# Designing a minibinder against a putative acetyltransferase

The target is a putative acetyltransferase from Alphaproteobacteria.

Target sequence: MSAAPVLAIRPVEPADAGQIAALYAHHVLHGTATFDTDPPGAEHWREKISQCLGRQWPFLVALDEAGTILGYAYATQFRDRPAYAHACEDSIYVRADRTGQGVGRALLAALVAAAAARGFTQMLAVIGGGEPGSVALHGRLGFRHAGRMEKVGRKFGQWLDTVYMQRALGDEAPADRPEPNRKDEP

Starting binder sequence: DDGDEAVERVIIEIIINLIKELIKAIKKSGGDGDGEIDPEEIESLIYRIAFYVQLLLEMRRRRRRRRRDD

Predicted structure:
Amino acid sequence: MSAAPVLAIRPVEPADAGQIAALYAHHVLHGTATFDTDPPGAEHWREKISQCLGRQWPFLVALDEAGTILGYAYATQFRDRPAYAHACEDSIYVRADRTGQGVGRALLAALVAAAAARGFTQMLAVIGGGEPGSVALHGRLGFRHAGRMEKVGRKFGQWLDTVYMQRALGDEAPADRPEPNRKDEP
Amino acid sequence: DDGDEAVERVIIEIIINLIKELIKAIKKSGGDGDGEIDPEEIESLIYRIAFYVQLLLEMRRRRRRRRRDD
């Protein structure tokens, strides 16, 4: 009988840092999807937001009708070297009490589209502990398995793998190579 | 591809739901005698819809470019 939540997604704003910090802190303290063990505070998140906005790296939040952040997602360049300029890594987190309600699906779908629009051509997911919900979500949105690194993390006294998944965001880069628009061609 | 279709479907669902909320907000202003239009709510819904429409159009533009290159 309960109505599905009305879900709005928008770009992040600096004022979101406090809610994002609280949301992420829960996952740091109680889960294995992140290998962080000491939750960063709002100032760290303000810096992250500023970095993403300045680089035009998409950073999205999902909100309910009351303005509560139910989840967030961002895409950042996979590695610093310039040759990676077209590959991004997603990071997506949903409130633990709001899973299974389509929040992650909406965030990841919007993020894939925003990352493609920004010019990334590959998106990677690096999934701590191989968390099955995240693996399934990414698979449903077109990611394929790209590898598993065994026992690379240690948290809560247990060894943790990471699972890599990947999808294309467009055709081959660079899409700005000369396309024969109206050139005569043999 | 199947992945692009899956993403577009979700974005369209989001747009439809936001349009339904916009319609509710407009009808609320006409329905119960004190239903003043809330311009900030209407504006917020319009901005959110516009964001997703832009994403959808960009995805379709990239798909048209790929087909042209084939």

Every structure and outcome here is a computational prediction, and none has been confirmed by experiment.

## Around the target's Pro11 and Val6

The first variant changes the binder's phenylalanine 51 to aspartate, and it is predicted to associate far less readily than the starting design. Phe51, on the binder's second helix, rests against the target's Pro11, while the variant has no reliable docked position. Replacing an aromatic ring with a short, charged side chain likely removes a nonpolar contact the interface depends on. The starting design remains the template, the best design so far, on which each new variant is built.

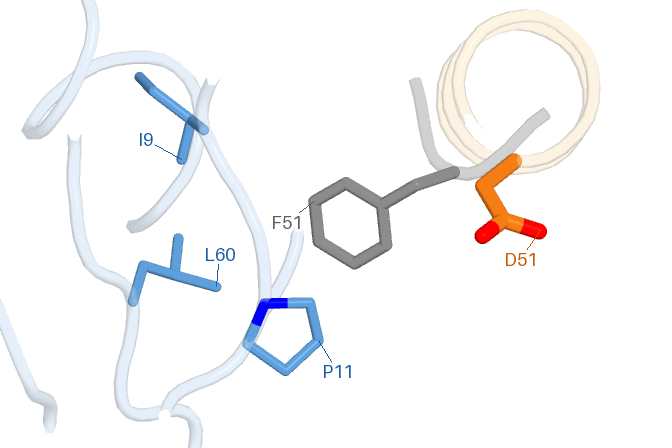
Phenylalanine 51 to aspartate, laid onto the earlier pose near the target's Ile9, Pro11 and Leu60, with the old side chain gray, the new one orange and target residues blue. Only one of the repeated predictions is pictured each time, with dashes for its possible hydrogen bonds; the description keeps to bonds found in a majority of the models.

Relative to the template, glutamate 21 to arginine with arginine 48 to isoleucine is expected to bind worse. Glu21, on the first helix, touches the target's Val6 and lies near the like-charged Glu65, while Arg48, on the second, leans on the target's Ala8. Reversing the charge at 21 might relieve repulsion, but the variant's placement is uncertain and the two effects cannot be separated.

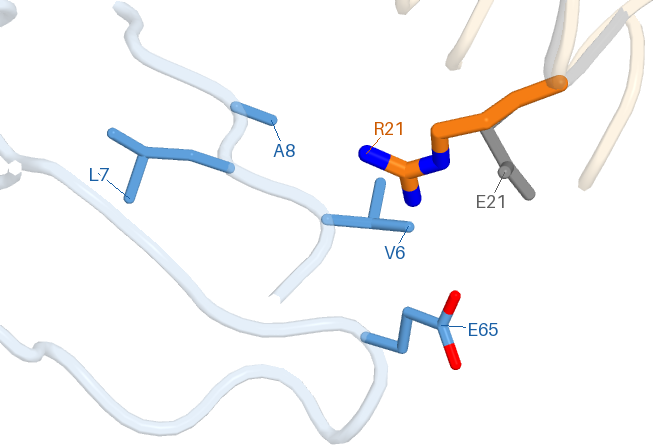
Glutamate 21 to arginine, laid onto the earlier pose beside the target's Val6, Leu7, Ala8 and Glu65.

## The first helix, from Arg105 to Arg167

Pairing valine 10 to isoleucine with glutamate 13 to glutamine is unfavorable for predicted binding. In the template, Val10 sits against the target's Arg105 and Ala109, and Glu13 forms a salt bridge with that arginine. The variant does not settle into a dependable pose, possibly because of the added bulk, the lost charge or both.

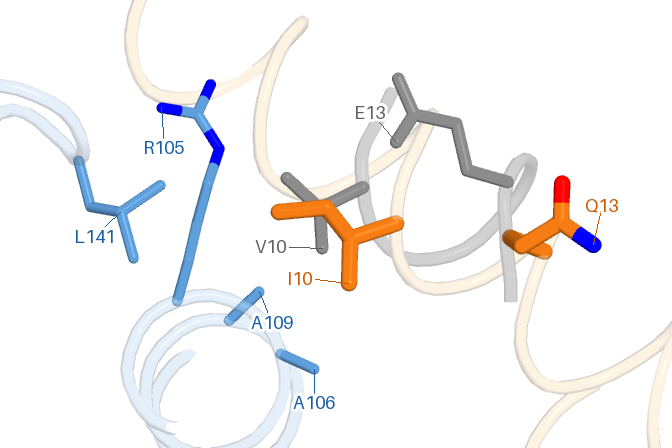
Valine 10 to isoleucine and glutamate 13 to glutamine, with the target's Arg105, Ala106, Ala109 and Leu141.

With glycine 3 to glutamate, the binder is modelled to associate less readily than the template. Gly3 makes a backbone hydrogen bond to the target's Arg167. A glutamate could in principle pair with that arginine, yet no clear docking emerges, which hints that a long side chain fits poorly here.

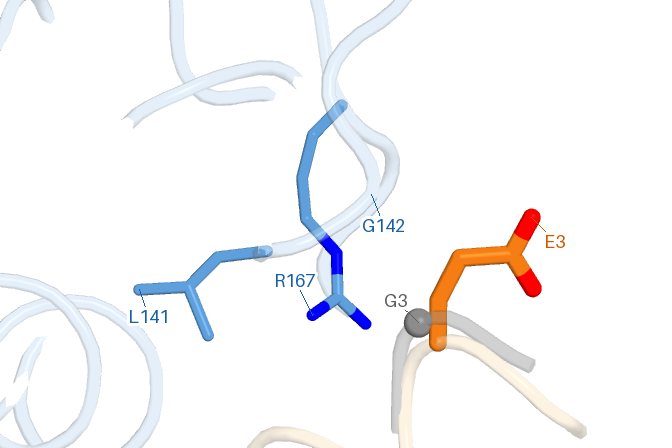
Glycine 3 to glutamate beside the target's Leu141, Gly142 and Arg167.

A variant combining aspartate 4 to glutamate, glutamate 13 to leucine, isoleucine 14 to valine and arginine 62 to tyrosine is predicted to bind far worse than the template. Asp4 and Glu13 form salt bridges with the target's Arg167 and Arg105, and Ile14 covers its Ala106. On the second helix, Arg62 lies against the target's Ala116 and hydrogen-bonds to its backbone. With so much changed and no trustworthy pose, the cause stays open.

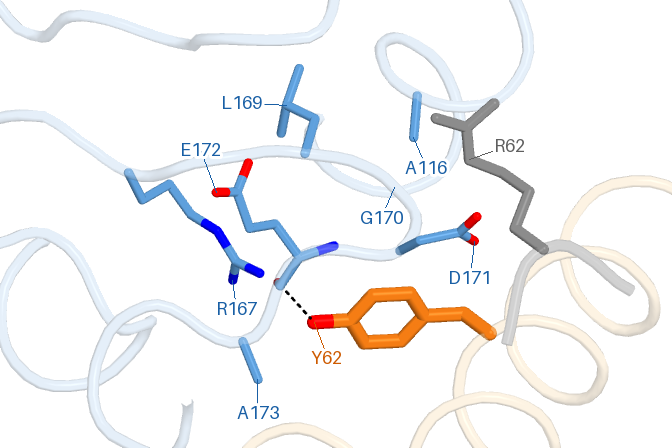
Arginine 62 to tyrosine near the target's Ala116, Leu169, Gly170 and Asp171.

Alanine 6 to glycine has an unfavorable computed effect on binding. Ala6 only grazes the target's Arg140 and Leu141, so its contacts hardly explain why the variant cannot be placed with confidence. Glycine's flexibility may destabilize the first helix.

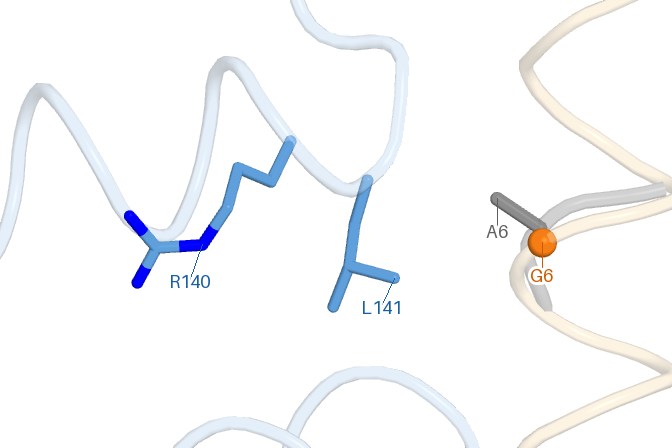
Alanine 6 to glycine opposite the target's Arg140 and Leu141.

## The Ile9 strand and the Leu141 edge

The tyrosine 52 to phenylalanine variant is predicted to associate more readily than the template, and replaces it. Tyr52, on the second helix, contacts the target's Ile9 and hydrogen-bonds to its backbone. Phe52 gives up that bond but stays on Ile9 and also reaches the target's Ala110, suggesting that this nonpolar spot suits a ring without a hydroxyl. Elsewhere, the binder's Lys24 gains a salt bridge to the target's Glu65, Arg48 comes up against the target's like-charged Arg10, and Gly3 loses its hydrogen bond.

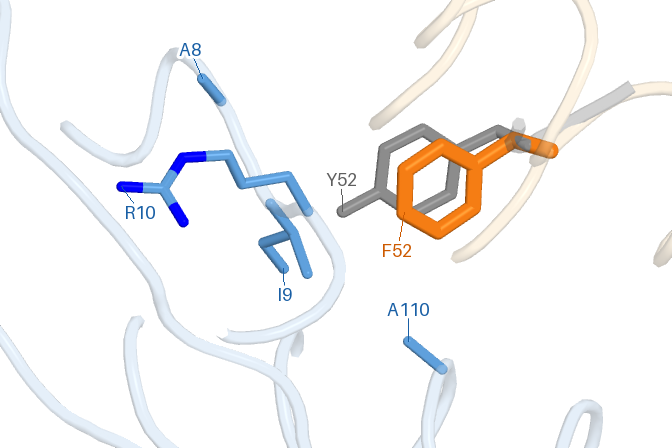
Tyrosine 52 to phenylalanine among the target's Ala8, Ile9, Arg10 and Ala110.

Against this template, glycine 3 to isoleucine is expected to bind worse. Gly3 now just brushes the target's Leu141, Gly142 and Arg167, whereas Ile3 presses on Gly142. The added contact brings no benefit, perhaps because a bulky side chain holds the helix tip away from the surface.

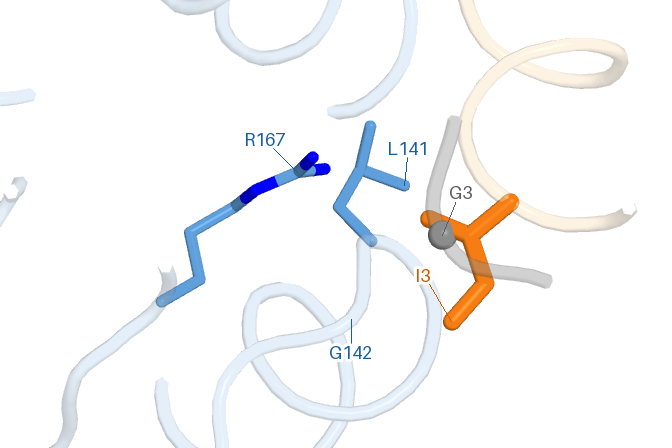
Glycine 3 to isoleucine beside the target's Leu141, Gly142 and Arg167.

Together, isoleucine 14 to glutamine and arginine 48 to tyrosine are favorable for predicted binding, and both enter the template. Ile14 touches the target's Ile9 and Ala106, while Gln14 keeps only Ala106. Tyr48 lies against the target's Ala8 and Arg10 without the repulsion between two arginines, a plausible benefit, though neither substitution is tested alone. Gly3 also regains its hydrogen bond and Phe51 reaches the target's Ile9, while the Lys24 salt bridge and Phe52's contact with Ala110 disappear.

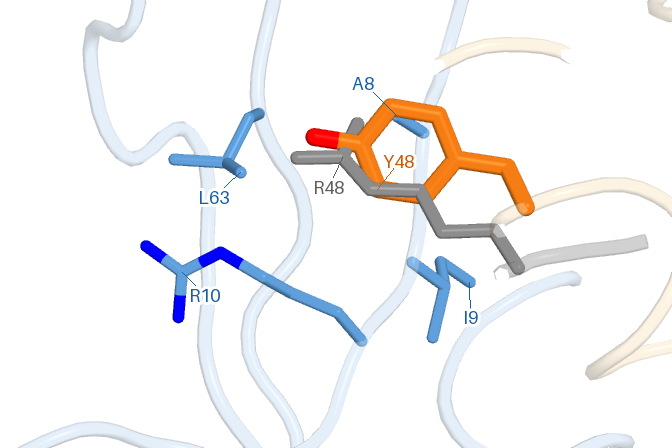
Arginine 48 to tyrosine near the target's Ala8, Ile9, Arg10 and Leu63.

## The target's alanine-rich helix and its flanks

With leucine 55 to isoleucine, the binder is modelled to associate far less readily than the template. Leu55, on the second helix, spans the target's Ala110, Ala113 and Ala114. Ile55 loses Ala110, and contacts along the first helix rearrange. The two side chains are isomers, so shape is the likely issue: isoleucine branches nearer the backbone and may fit this shallow surface poorly.

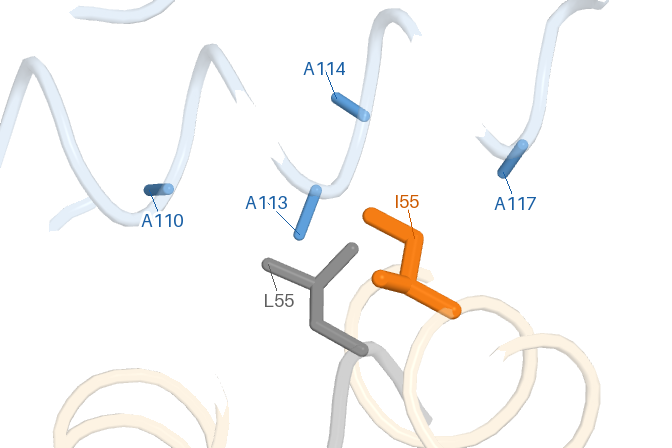
Leucine 55 to isoleucine facing the target's Ala110, Ala113, Ala114 and Ala117.

Compared with the template, valine 10 to phenylalanine plus phenylalanine 51 to valine is predicted to bind far worse. Val10 fits against the target's Arg105 and Ala109, and Phe51 covers its Ile9, Pro11 and Leu60. No convincing pose remains. Crowding at 10 and a gap at 51 would each fit the earlier results at these positions.

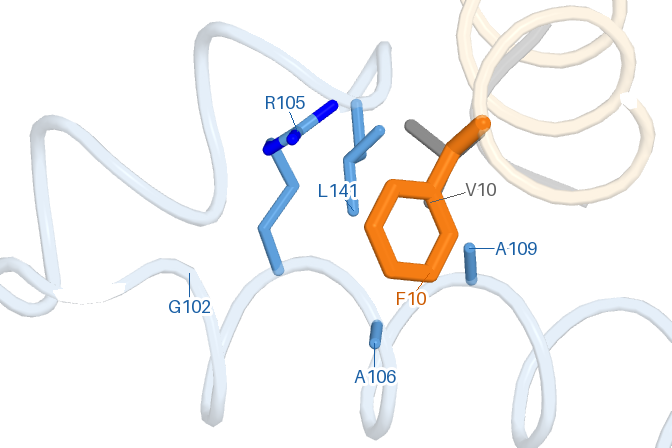
Valine 10 to phenylalanine, laid onto the earlier pose near the target's Arg105, Ala106 and Ala109.

Alanine 6 to lysine with arginine 62 to histidine is strongly unfavorable for computed binding. Ala6 skims the target's Arg140 and Leu141, and Arg62 rests on its Ala116. Lysine could be repelled by nearby target arginines, but without a well-defined complex that remains a guess.

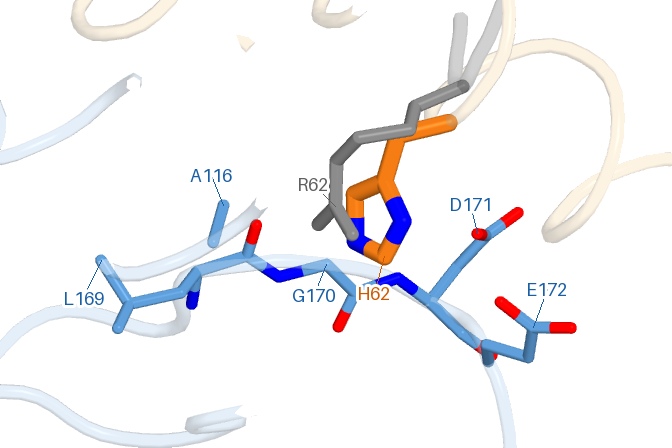
Arginine 62 to histidine, laid onto the earlier pose near the target's Ala116, Gly170 and Asp171.

The leucine 55 to phenylalanine variant is expected to associate far less readily than the template. Where leucine nestles against the target's Ala110, Ala113 and Ala114, the larger ring leaves the binder without a credible docking. Taken with the isoleucine result, this suggests that being hydrophobic is not enough here.

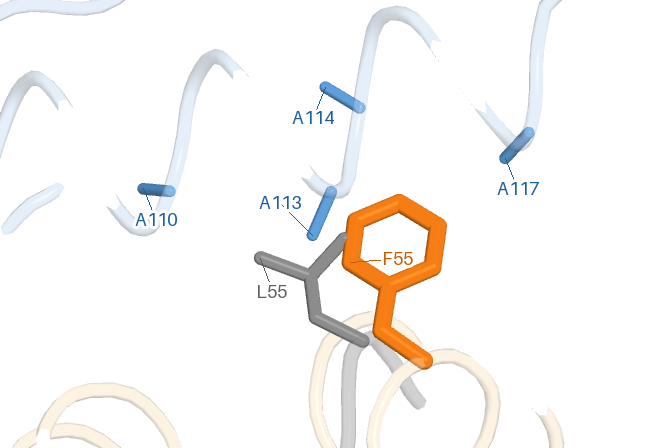
Leucine 55 to phenylalanine facing the target's Ala110, Ala113, Ala114 and Ala117.

## Along the binder's first helix

Relative to the template, glycine 3 to tryptophan with glutamate 13 to glutamine is predicted to bind far worse. The hydrogen bond to the target's Arg167 and the salt bridge to its Arg105 vanish, and neither new residue holds a consistent contact. Gln14 also leaves the target's Ala106, and Phe51 its Ile9. The result fits limited room at position 3, although the lost charge may contribute.

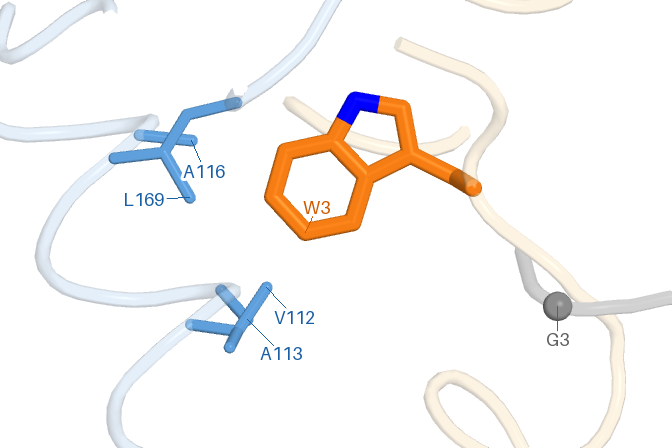
Glycine 3 to tryptophan, with the old binder laid onto the new pose, and the target's Val112, Ala113, Ala116 and Leu169.

Combining glycine 3 to alanine and leucine 18 to tryptophan is favorable for modelled binding, and this variant becomes the template. Ala3 trades the Arg167 hydrogen bond for contact with the target's Leu141. Leu18 scarcely reaches the target's Val6 and Leu7, but Trp18 stretches across its Ala8, Ile9 and Arg10 and hydrogen-bonds to the Ile9 backbone. The binder shifts, bringing Val10 onto the target's Ala106 and Ile11 onto Ala110 and Ala113, while Val10 and Glu13 both leave Arg105. The broad tryptophan contact is an appealing explanation, but its share is not isolated.

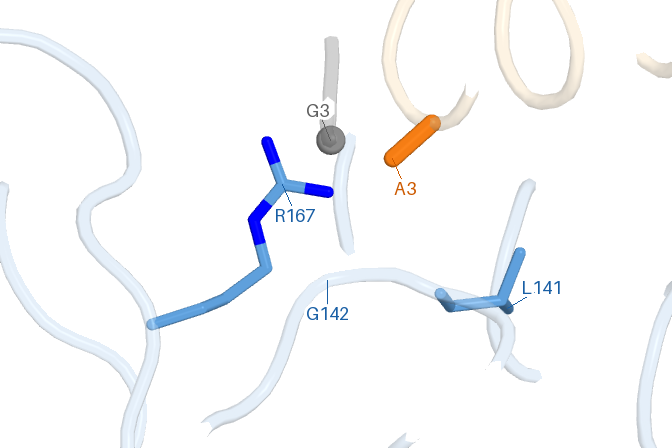
Glycine 3 to alanine beside the target's Leu141, Gly142 and Arg167.

## Toward the Asp171 loop

With phenylalanine 52 to methionine and arginine 62 to isoleucine, the binder is predicted to associate far less readily than the template. Met52 touches the target's Ala110 in place of Ile9. Ile62 contacts the target's Ala116 and Gly170 but cannot make the hydrogen bond that Arg62 gives to the Ala116 backbone. The binder moves again, restoring the Glu13 salt bridge while pulling Ala3, Val10 and Ile11 off the target's Leu141, Ala106 and Ala110. That salt bridge apparently cannot offset the losses.

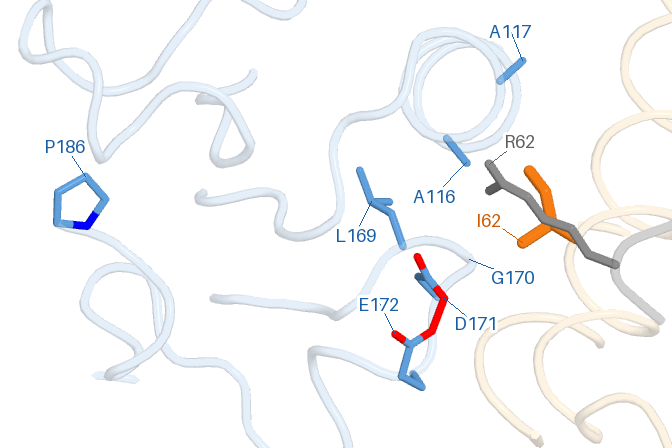
Arginine 62 to isoleucine near the target's Ala116, Gly170 and Asp171.

A variant carrying alanine 6 to glutamate, glutamate 21 to isoleucine, proline 39 to isoleucine and arginine 62 to serine is expected to bind better than the template, and all four are kept. Ala6 only brushes the target's Leu141, whereas Glu6 lies against its oppositely charged Arg105. Ser62 exchanges the arginine's hold on the target's Ala116 for a hydrogen bond to Asp171. Ile21 gains a faint contact with the target's Ala8, and position 39, on the second helix, has no lasting contact before or after. The gain may come from positions 6 and 62, but none of the four can be credited individually.

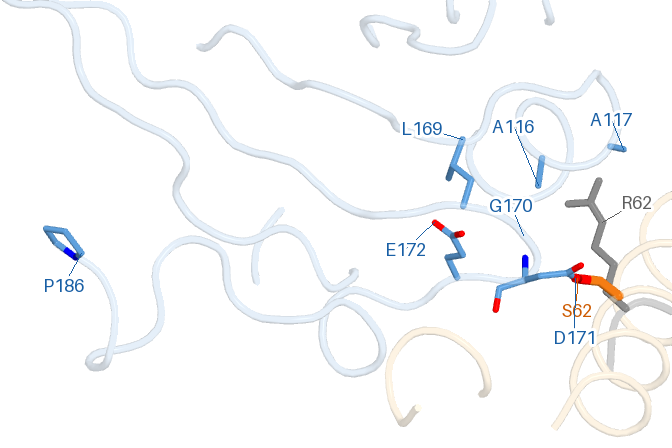
Arginine 62 to serine near the target's Ala116, Gly170 and Asp171.

## What the target wants

That variant is the best design overall, with a confidently modelled interface and predicted binding far better than at the start.

Final binder sequence: DDADEEVERVIIEQIINWIKILIKAIKKSGGDGDGEIDIEEIESLIYYIAFFVQLLLEMRRSRRRRRRDD

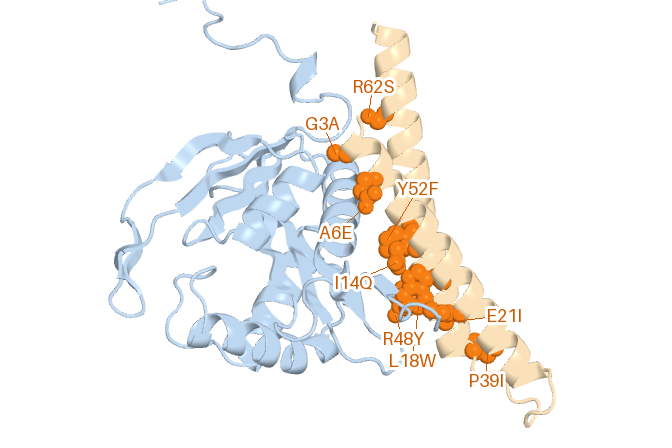
The final complex, with the target pale blue, the binder pale orange and side chains that differ from the start as orange spheres.

The predictions favor closely fitted nonpolar side chains against the target's alanine-rich helix, supplied by the binder's Val7, Val10, Ile11 and especially Leu55. Around the target's Ile9 strand they favor aromatic rings: Phe51, Phe52 and, with less direct evidence, Trp18 and Tyr48. Gln14, Asn17 and Trp18 add hydrogen bonds to that strand's exposed backbone.

At the edges, the favored design has a small residue at position 3 and complementary polar groups. Its Asp4 and Glu6 meet the target's Arg167 and Arg105, while Ser62, Arg65 and Arg66 engage the target's Asp171 and Asp176.

The clearest things to avoid are aspartate at 51, isoleucine or phenylalanine at 55, glutamate or isoleucine at 3, and glycine at 6. Enlarging Val10 also looks risky, though it is only tried alongside other substitutions.